# Shaping a helical minibinder for a Sphingomonas protein

The binder covers a largely hydrophobic surface of helices, strands and loops, interspersed with lysines and glutamines, on a polyhydroxyalkanoic acid system protein from Sphingomonas. All structures and binding changes here are computed rather than measured.

Target sequence: MTPQTIQADIPHQLTRADARTRIDSKIGRLADKIPGGATVEHRWEGDSMFFTVGAMGQTVACRLDVADSHVHVEVALPGMLALFAGKVRDLLVTQGPRLLA

Starting binder, 94 residues: SERRRRRIEELAEGFETAYILSQLAKLFGGDDEAARRLFEELVEEIVKAVRKESDELFELIARFAKKFRAAFDDEEGHREAFEDFIEELRREAQ

Co-folded model of the target and the binder:
Amino acid sequence: MTPQTIQADIPHQLTRADARTRIDSKIGRLADKIPGGATVEHRWEGDSMFFTVGAMGQTVACRLDVADSHVHVEVALPGMLALFAGKVRDLLVTQGPRLLA
Amino acid sequence: SERRRRRIEELAEGFETAYILSQLAKLFGGDDEAARRLFEELVEEIVKAVRKESDELFELIARFAKKFRAAFDDEEGHREAFEDFIEELRREAQ
Repeated sequence: MTPQTIQADIPHQLTRADARTRIDSKIGRLADKIPGGATVEHRWEGDSMFFTVGAMGQTVACRLDVADSHVHVEVALPGMLALFAGKVRDLLVTQGPRLLA
Repeated sequence: SERRRRRIEELAEGFETAYILSQLAKLFGGDDEAARRLFEELVEEIVKAVRKESDELFELIARFAKKFRAAFDDEEGHREAFEDFIEELRREAQ
């Protein structure tokens, strides 16, 4: 199976530094919201964050590039879940601004 | 057969990934209900794809999905019910 990557741009009206801090805080708390001992790991390289969510032996990998007026998001999905690409992208676009509000 | 076993394993991995993705809804201010709705939508897409490929696998998944949905509204038990569903699915592959 070939993995599929979903891409979306999420607009924000914060400073780049504030957007970075907000994202770091939200990602850092994600494991608390996933039942059953999920692992959430992340690292920054400049203004780009790479994070993974692991549970039940599976891993979802994401990349966030923080820019002045938007955050570019990439989510890697297993090939079967490529059928979800539209729904996941729609979620990111319609609900993503709440992450940065 | 080996092909059937591999396909069932891929389905199990797909459902596990759908569960993880559904929990990401909580990043956007969602709650357990929002996560449940997203999970159900993702599961429905998997089932539709399977239905096009195999009536046998569709019926297997539909039977187990009905059992899982009945347990899903128990907030303390839904994770365990999901894990039982995945284990039963993988057992069918063996």

Each mutant carries substitutions in the binder and is compared with the parent sequence, the best design so far.

## Mutant 1

What do L24->F and F28->Q do? Predicted affinity decreases. In the parent sequence, both sit in helix 1, L24 against target L30 and F28 among target L91, L92, Q95, G96 and L99. The mutant has no reliable pose, but glutamine probably suits that greasy patch poorly, and F24 may crowd its neighbours.

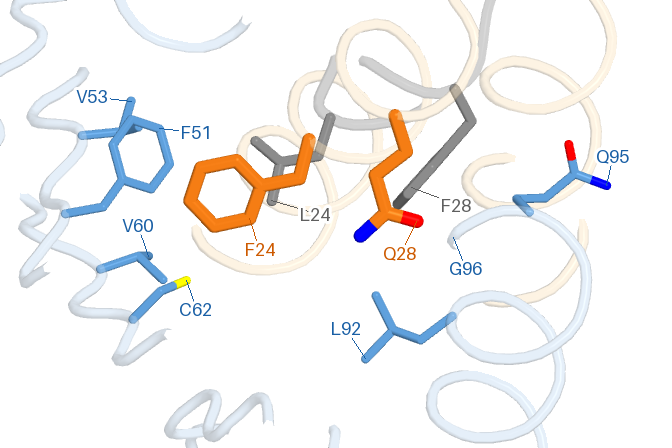
F28->Q and L24->F near target F51, V53 and L92, with old side chains gray, new ones orange and target residues blue. These views use one predicted model apiece and draw its polar contacts as dashes; a bond that most other predictions lack is treated as absent in the text.

## Mutant 2

How do E10->M, I20->M, K26->Y and L27->D fare? The mutant scores below the parent sequence. Along helix 1, I20 originally meets target V53, A55, Q58 and V60, K26 hydrogen-bonds to target K33's backbone, and L27 touches target I27 and L30. The new contacts are uncertain, though placing aspartate against hydrophobic residues is plausibly costly.

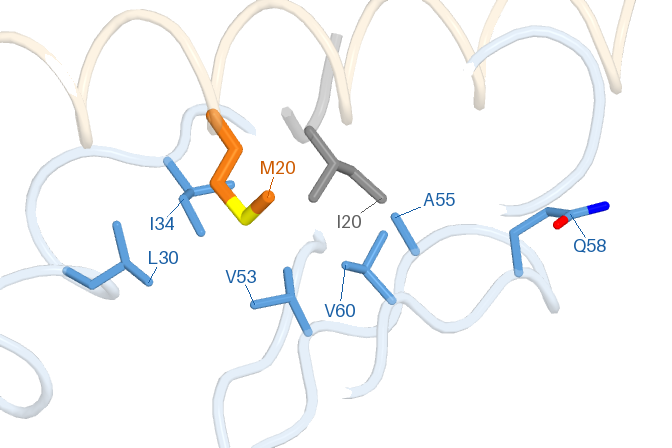
I20->M beside target V53, A55, Q58 and V60.

## Mutant 3

What follows from L11->Q, E41->K, E45->A and R79->D? Computed binding goes down sharply. Binder E41 and E45 in helix 2 lie by target K87, while R79 in helix 4 rests on target P35. No dependable pose emerges, but trading two acids for lysine and alanine could turn attraction to target K87 into repulsion.

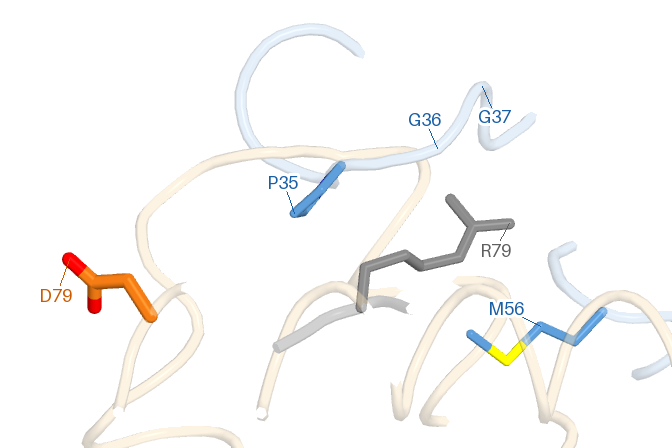
R79->D, overlaid on the parent pose, near target P35, G36 and G37.

## Mutant 4

Do L27->K and R90->N change anything? Together they are predicted to impair binding. Binder L27 lies against target K26, I27 and L30, whereas R90 only grazes target Q58. The mutant's placement is unresolved; a lysine may be unwelcome beside both hydrophobic residues and another positive charge.

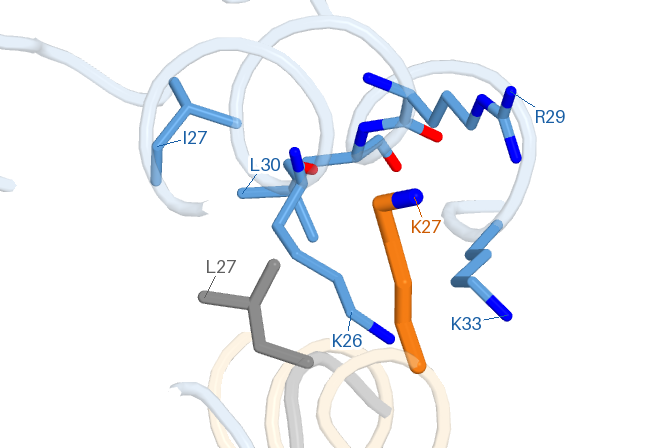
L27->K, overlaid on the parent pose, near target K26, I27 and L30.

## Mutant 5

What about Y19->W, K26->Q, F28->R and R79->K? This set is predicted to be harmful. The original residues touch target M56, K33, the L92 patch and P35, respectively. Charged arginine seems ill suited to the leucines around binder position 28, though four substitutions and an uncertain pose leave the cause open.

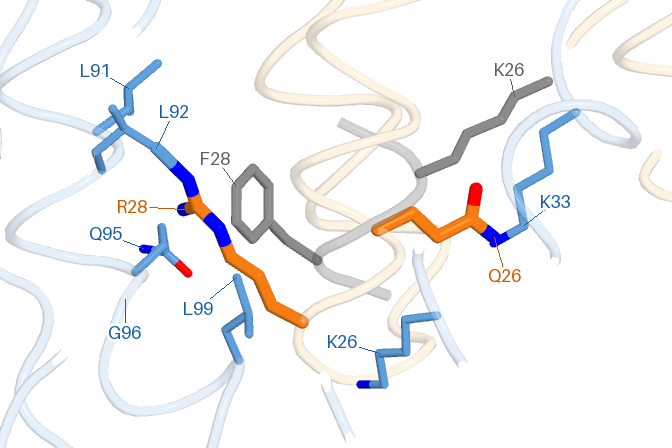
F28->R and K26->Q with target K33, L91, L92 and L99.

## Mutant 6

How does the binder respond to G29->E and L38->P? Its predicted affinity decreases. Its loop residue G29 only brushes target R98, as L38 does target L91. With no trustworthy new pose, one inference is a disturbed fold: proline disrupts helices, and loops often need glycine's flexibility.

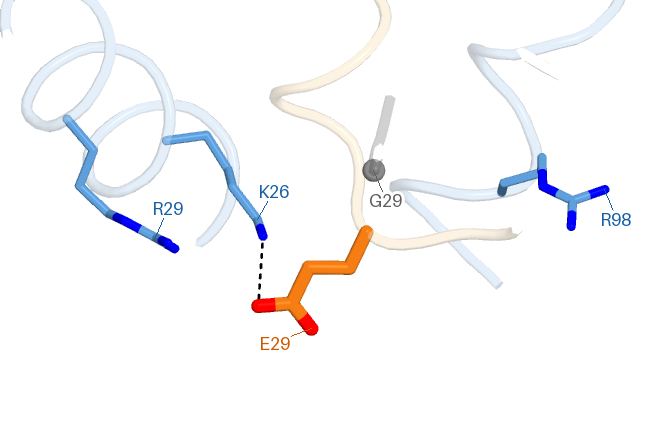
G29->E near target K26, R29 and R98.

## Mutant 7

Where do E10->D, A18->F, L42->D and E45->R leave the design? It scores below the parent sequence. Binder A18 and L42 originally flank target F84, and E45 meets target K87. The new arrangement is unclear, but an acid beside the aromatic ring and an arginine beside the lysine both look unfavorable.

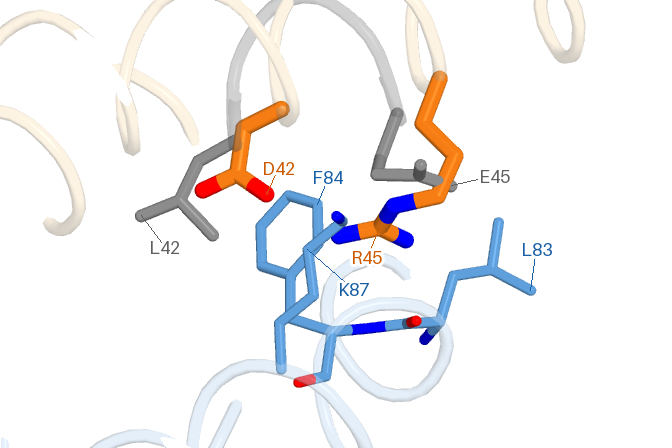
E45->R and L42->D, overlaid on the parent pose, near target L83, F84 and K87.

## Mutant 8

What happens with E13->D, A18->E, L27->Y and R79->Q? Predicted affinity decreases greatly. The replaced residues contact target Q58, F84, the L30 region and P35, respectively. The mutant cannot be placed with confidence; glutamate facing target F84 is one possible liability.

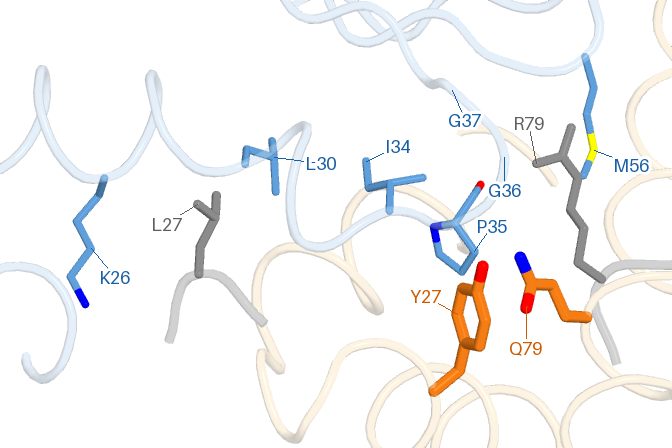
L27->Y and R79->Q, overlaid on the parent pose, near target L30, I34 and P35.

## Mutant 9

What is the effect of E13->T and R90->N? Computed binding stays about level, and neither is kept. Binder T13 retains the contact with target Q58 and adds a hydrogen bond to target A55's backbone, while N90 has no steady partner. The pose shifts: binder L21 gains target V88, but binder E16 loses target M56 and Q58, so gains and losses may cancel.

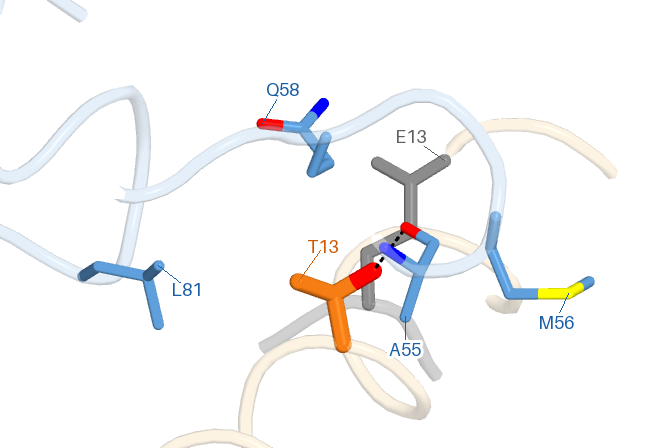
E13->T near target A55, M56 and Q58, with the old binder overlaid on the new pose.

## Mutant 10

Do K26->A and L27->V matter? They are predicted to be harmless but offer no clear gain, so the parent sequence stays. Binder A26 gives up the hydrogen bond to target K33, while V27 keeps target K26 and L30 and exchanges target I27 for K33. That bond appears dispensable here, and a smaller hydrophobe seems adequate.

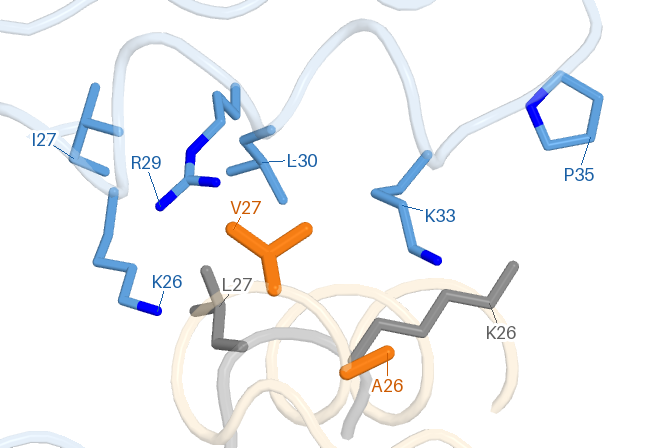
L27->V and K26->A beside target K26, L30 and K33.

## Mutant 11

How do E10->A, E16->D, L21->E and Q23->M compare? The mutant scores far below the parent sequence. There, binder L21 nestles against target V60 and L77, and E16 hydrogen-bonds to target Q58. No reliable pose results, but E21 may bury a charge, and the shorter D16 may miss its partner.

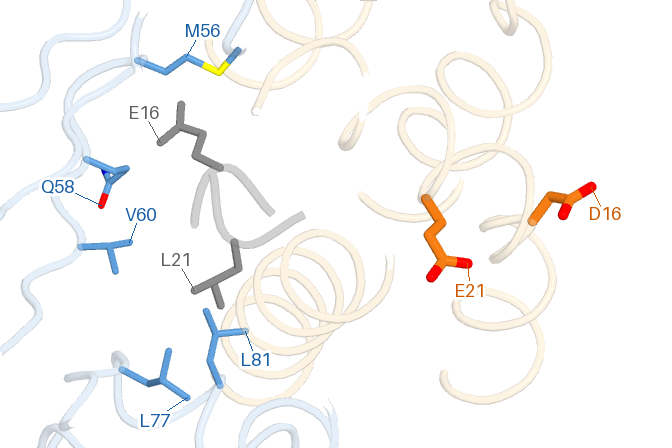
L21->E and E16->D, overlaid on the parent pose, near target Q58, V60 and L77.

## Mutant 12

What comes of L11->R, E16->D, L27->M and L42->S? They are predicted to impair binding severely. Binder L11 originally skims target M80, and L42 leans on target F84. Methionine keeps position 27 hydrophobic, but arginine and serine could weaken those other nonpolar contacts. The mutant's own contacts remain uncertain.

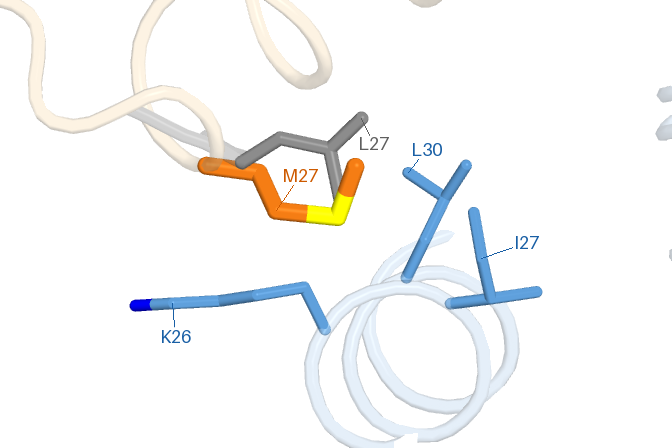
L27->M beside target K26, I27 and L30.

## Mutant 13

What do L27->F and F72->Y do? Predicted affinity increases greatly, and both enter the parent sequence. Binder F27 keeps leucine's contacts with target K26, I27 and L30 and also reaches target F51, L64 and L99. Loop position 72 has no steady target contact before or after. The larger ring probably helps by filling a hydrophobic pocket, although neither substitution is tested alone.

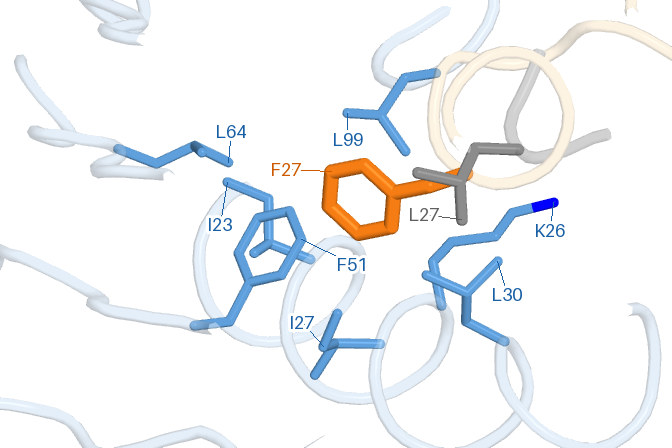
L27->F among target I27, L30, F51, L64 and L99.

## Mutant 14

How do G14->P, E41->M, I46->T and E76->L fare? Computed binding goes down steeply, so none is kept. In the parent sequence, E41 meets target K87 and I46 meets target F84. The new pose is unreliable, but proline may distort helix 1, and threonine offers the target's ring less nonpolar surface.

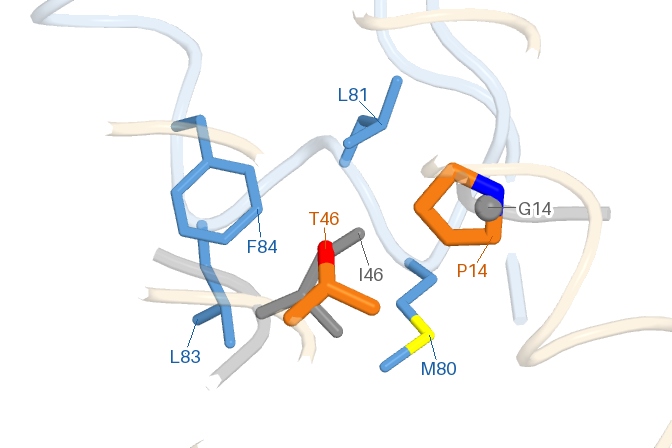
G14->P and I46->T near target M80, L81 and F84.

## Mutant 15

What follows from T17->D, A25->F, F27->V and E41->V? Computed binding goes up, and all four are carried forward. In helix 1, F25 extends alanine's contact with target L91 to L92 and Q95, and D17 touches target P78 as well as L81. Binder V41 still meets target K87, while V27 keeps only target K26 and I27. The new ring may offset the one removed, but the gain belongs to the whole set.

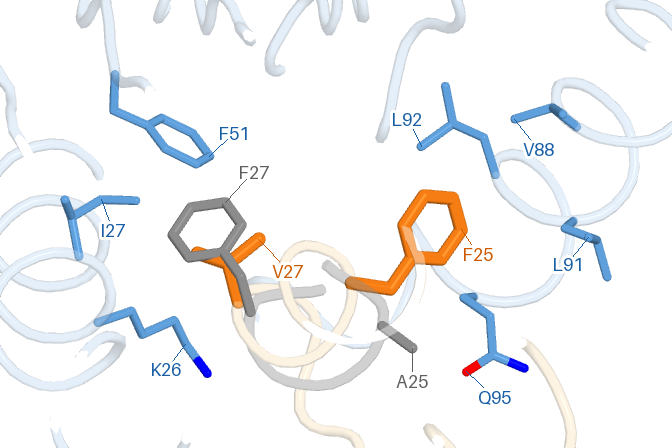
F27->V and A25->F with target K26, I27, L91, L92 and Q95.

## Mutant 16

What happens with R37->L and D74->E? The pair is predicted to be very harmful and is not kept. Neither original residue steadily touches the target. Binder L37 in helix 2 now reaches target L91, while loop residue E74 stays free. Elsewhere, binder L21 loses target L81 and binder K26 loses target K33, but other contacts form. These changes do not readily explain so large a drop.

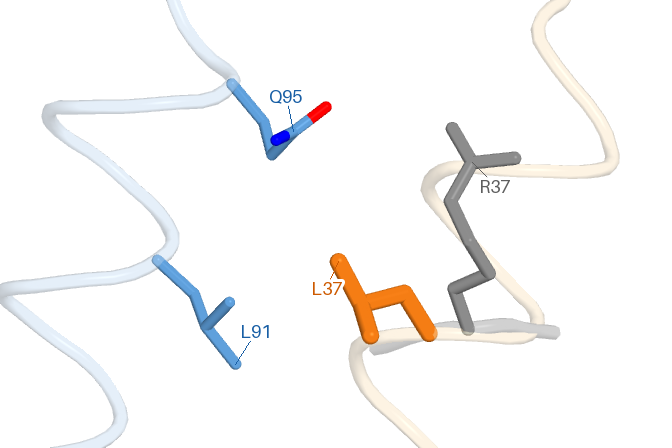
R37->L near target L91 and Q95, with the old binder overlaid on the new pose.

## The resulting design

Mutant 15 is the best overall, with predicted binding far above the start. Its net substitutions are T17->D, A25->F, L27->V, E41->V and F72->Y.

Final sequence: SERRRRRIEELAEGFEDAYILSQLFKVFGGDDEAARRLFEVLVEEIVKAVRKESDELFELIARFAKKFRAAYDDEEGHREAFEDFIEELRREAQ

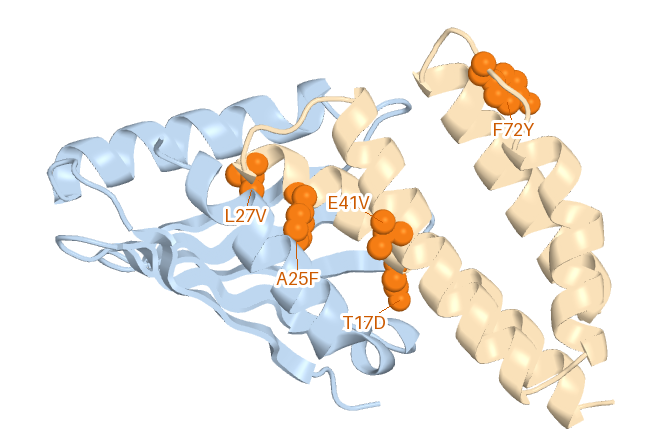
The whole final complex, with the target pale blue, the binder pale orange and side chains that differ from the start as orange spheres.

## What this target wants

The predictions favor a hydrophobic face on binder helix 1: I20 and L24 against target V53 and V60, L21 against target L81 and V88, and aromatic F25 and F28 around target L92 and Q95. Binder position 27 accommodates leucine, valine or phenylalanine, depending on the accompanying substitutions.

Around this core, the favored design covers target F84 with binder I46 and A49, sets acidic E45 beside target K87, and brings aromatic Y19 and F82 to target M56. Binder R79 hydrogen-bonds to the target backbone at P35 and G37.

The predictions argue against charged or strongly polar residues at binder positions 18, 21, 27, 28 and 42, positive charge facing target K87, and proline within helices. Because every mutant combines substitutions, these position-by-position preferences remain inferences.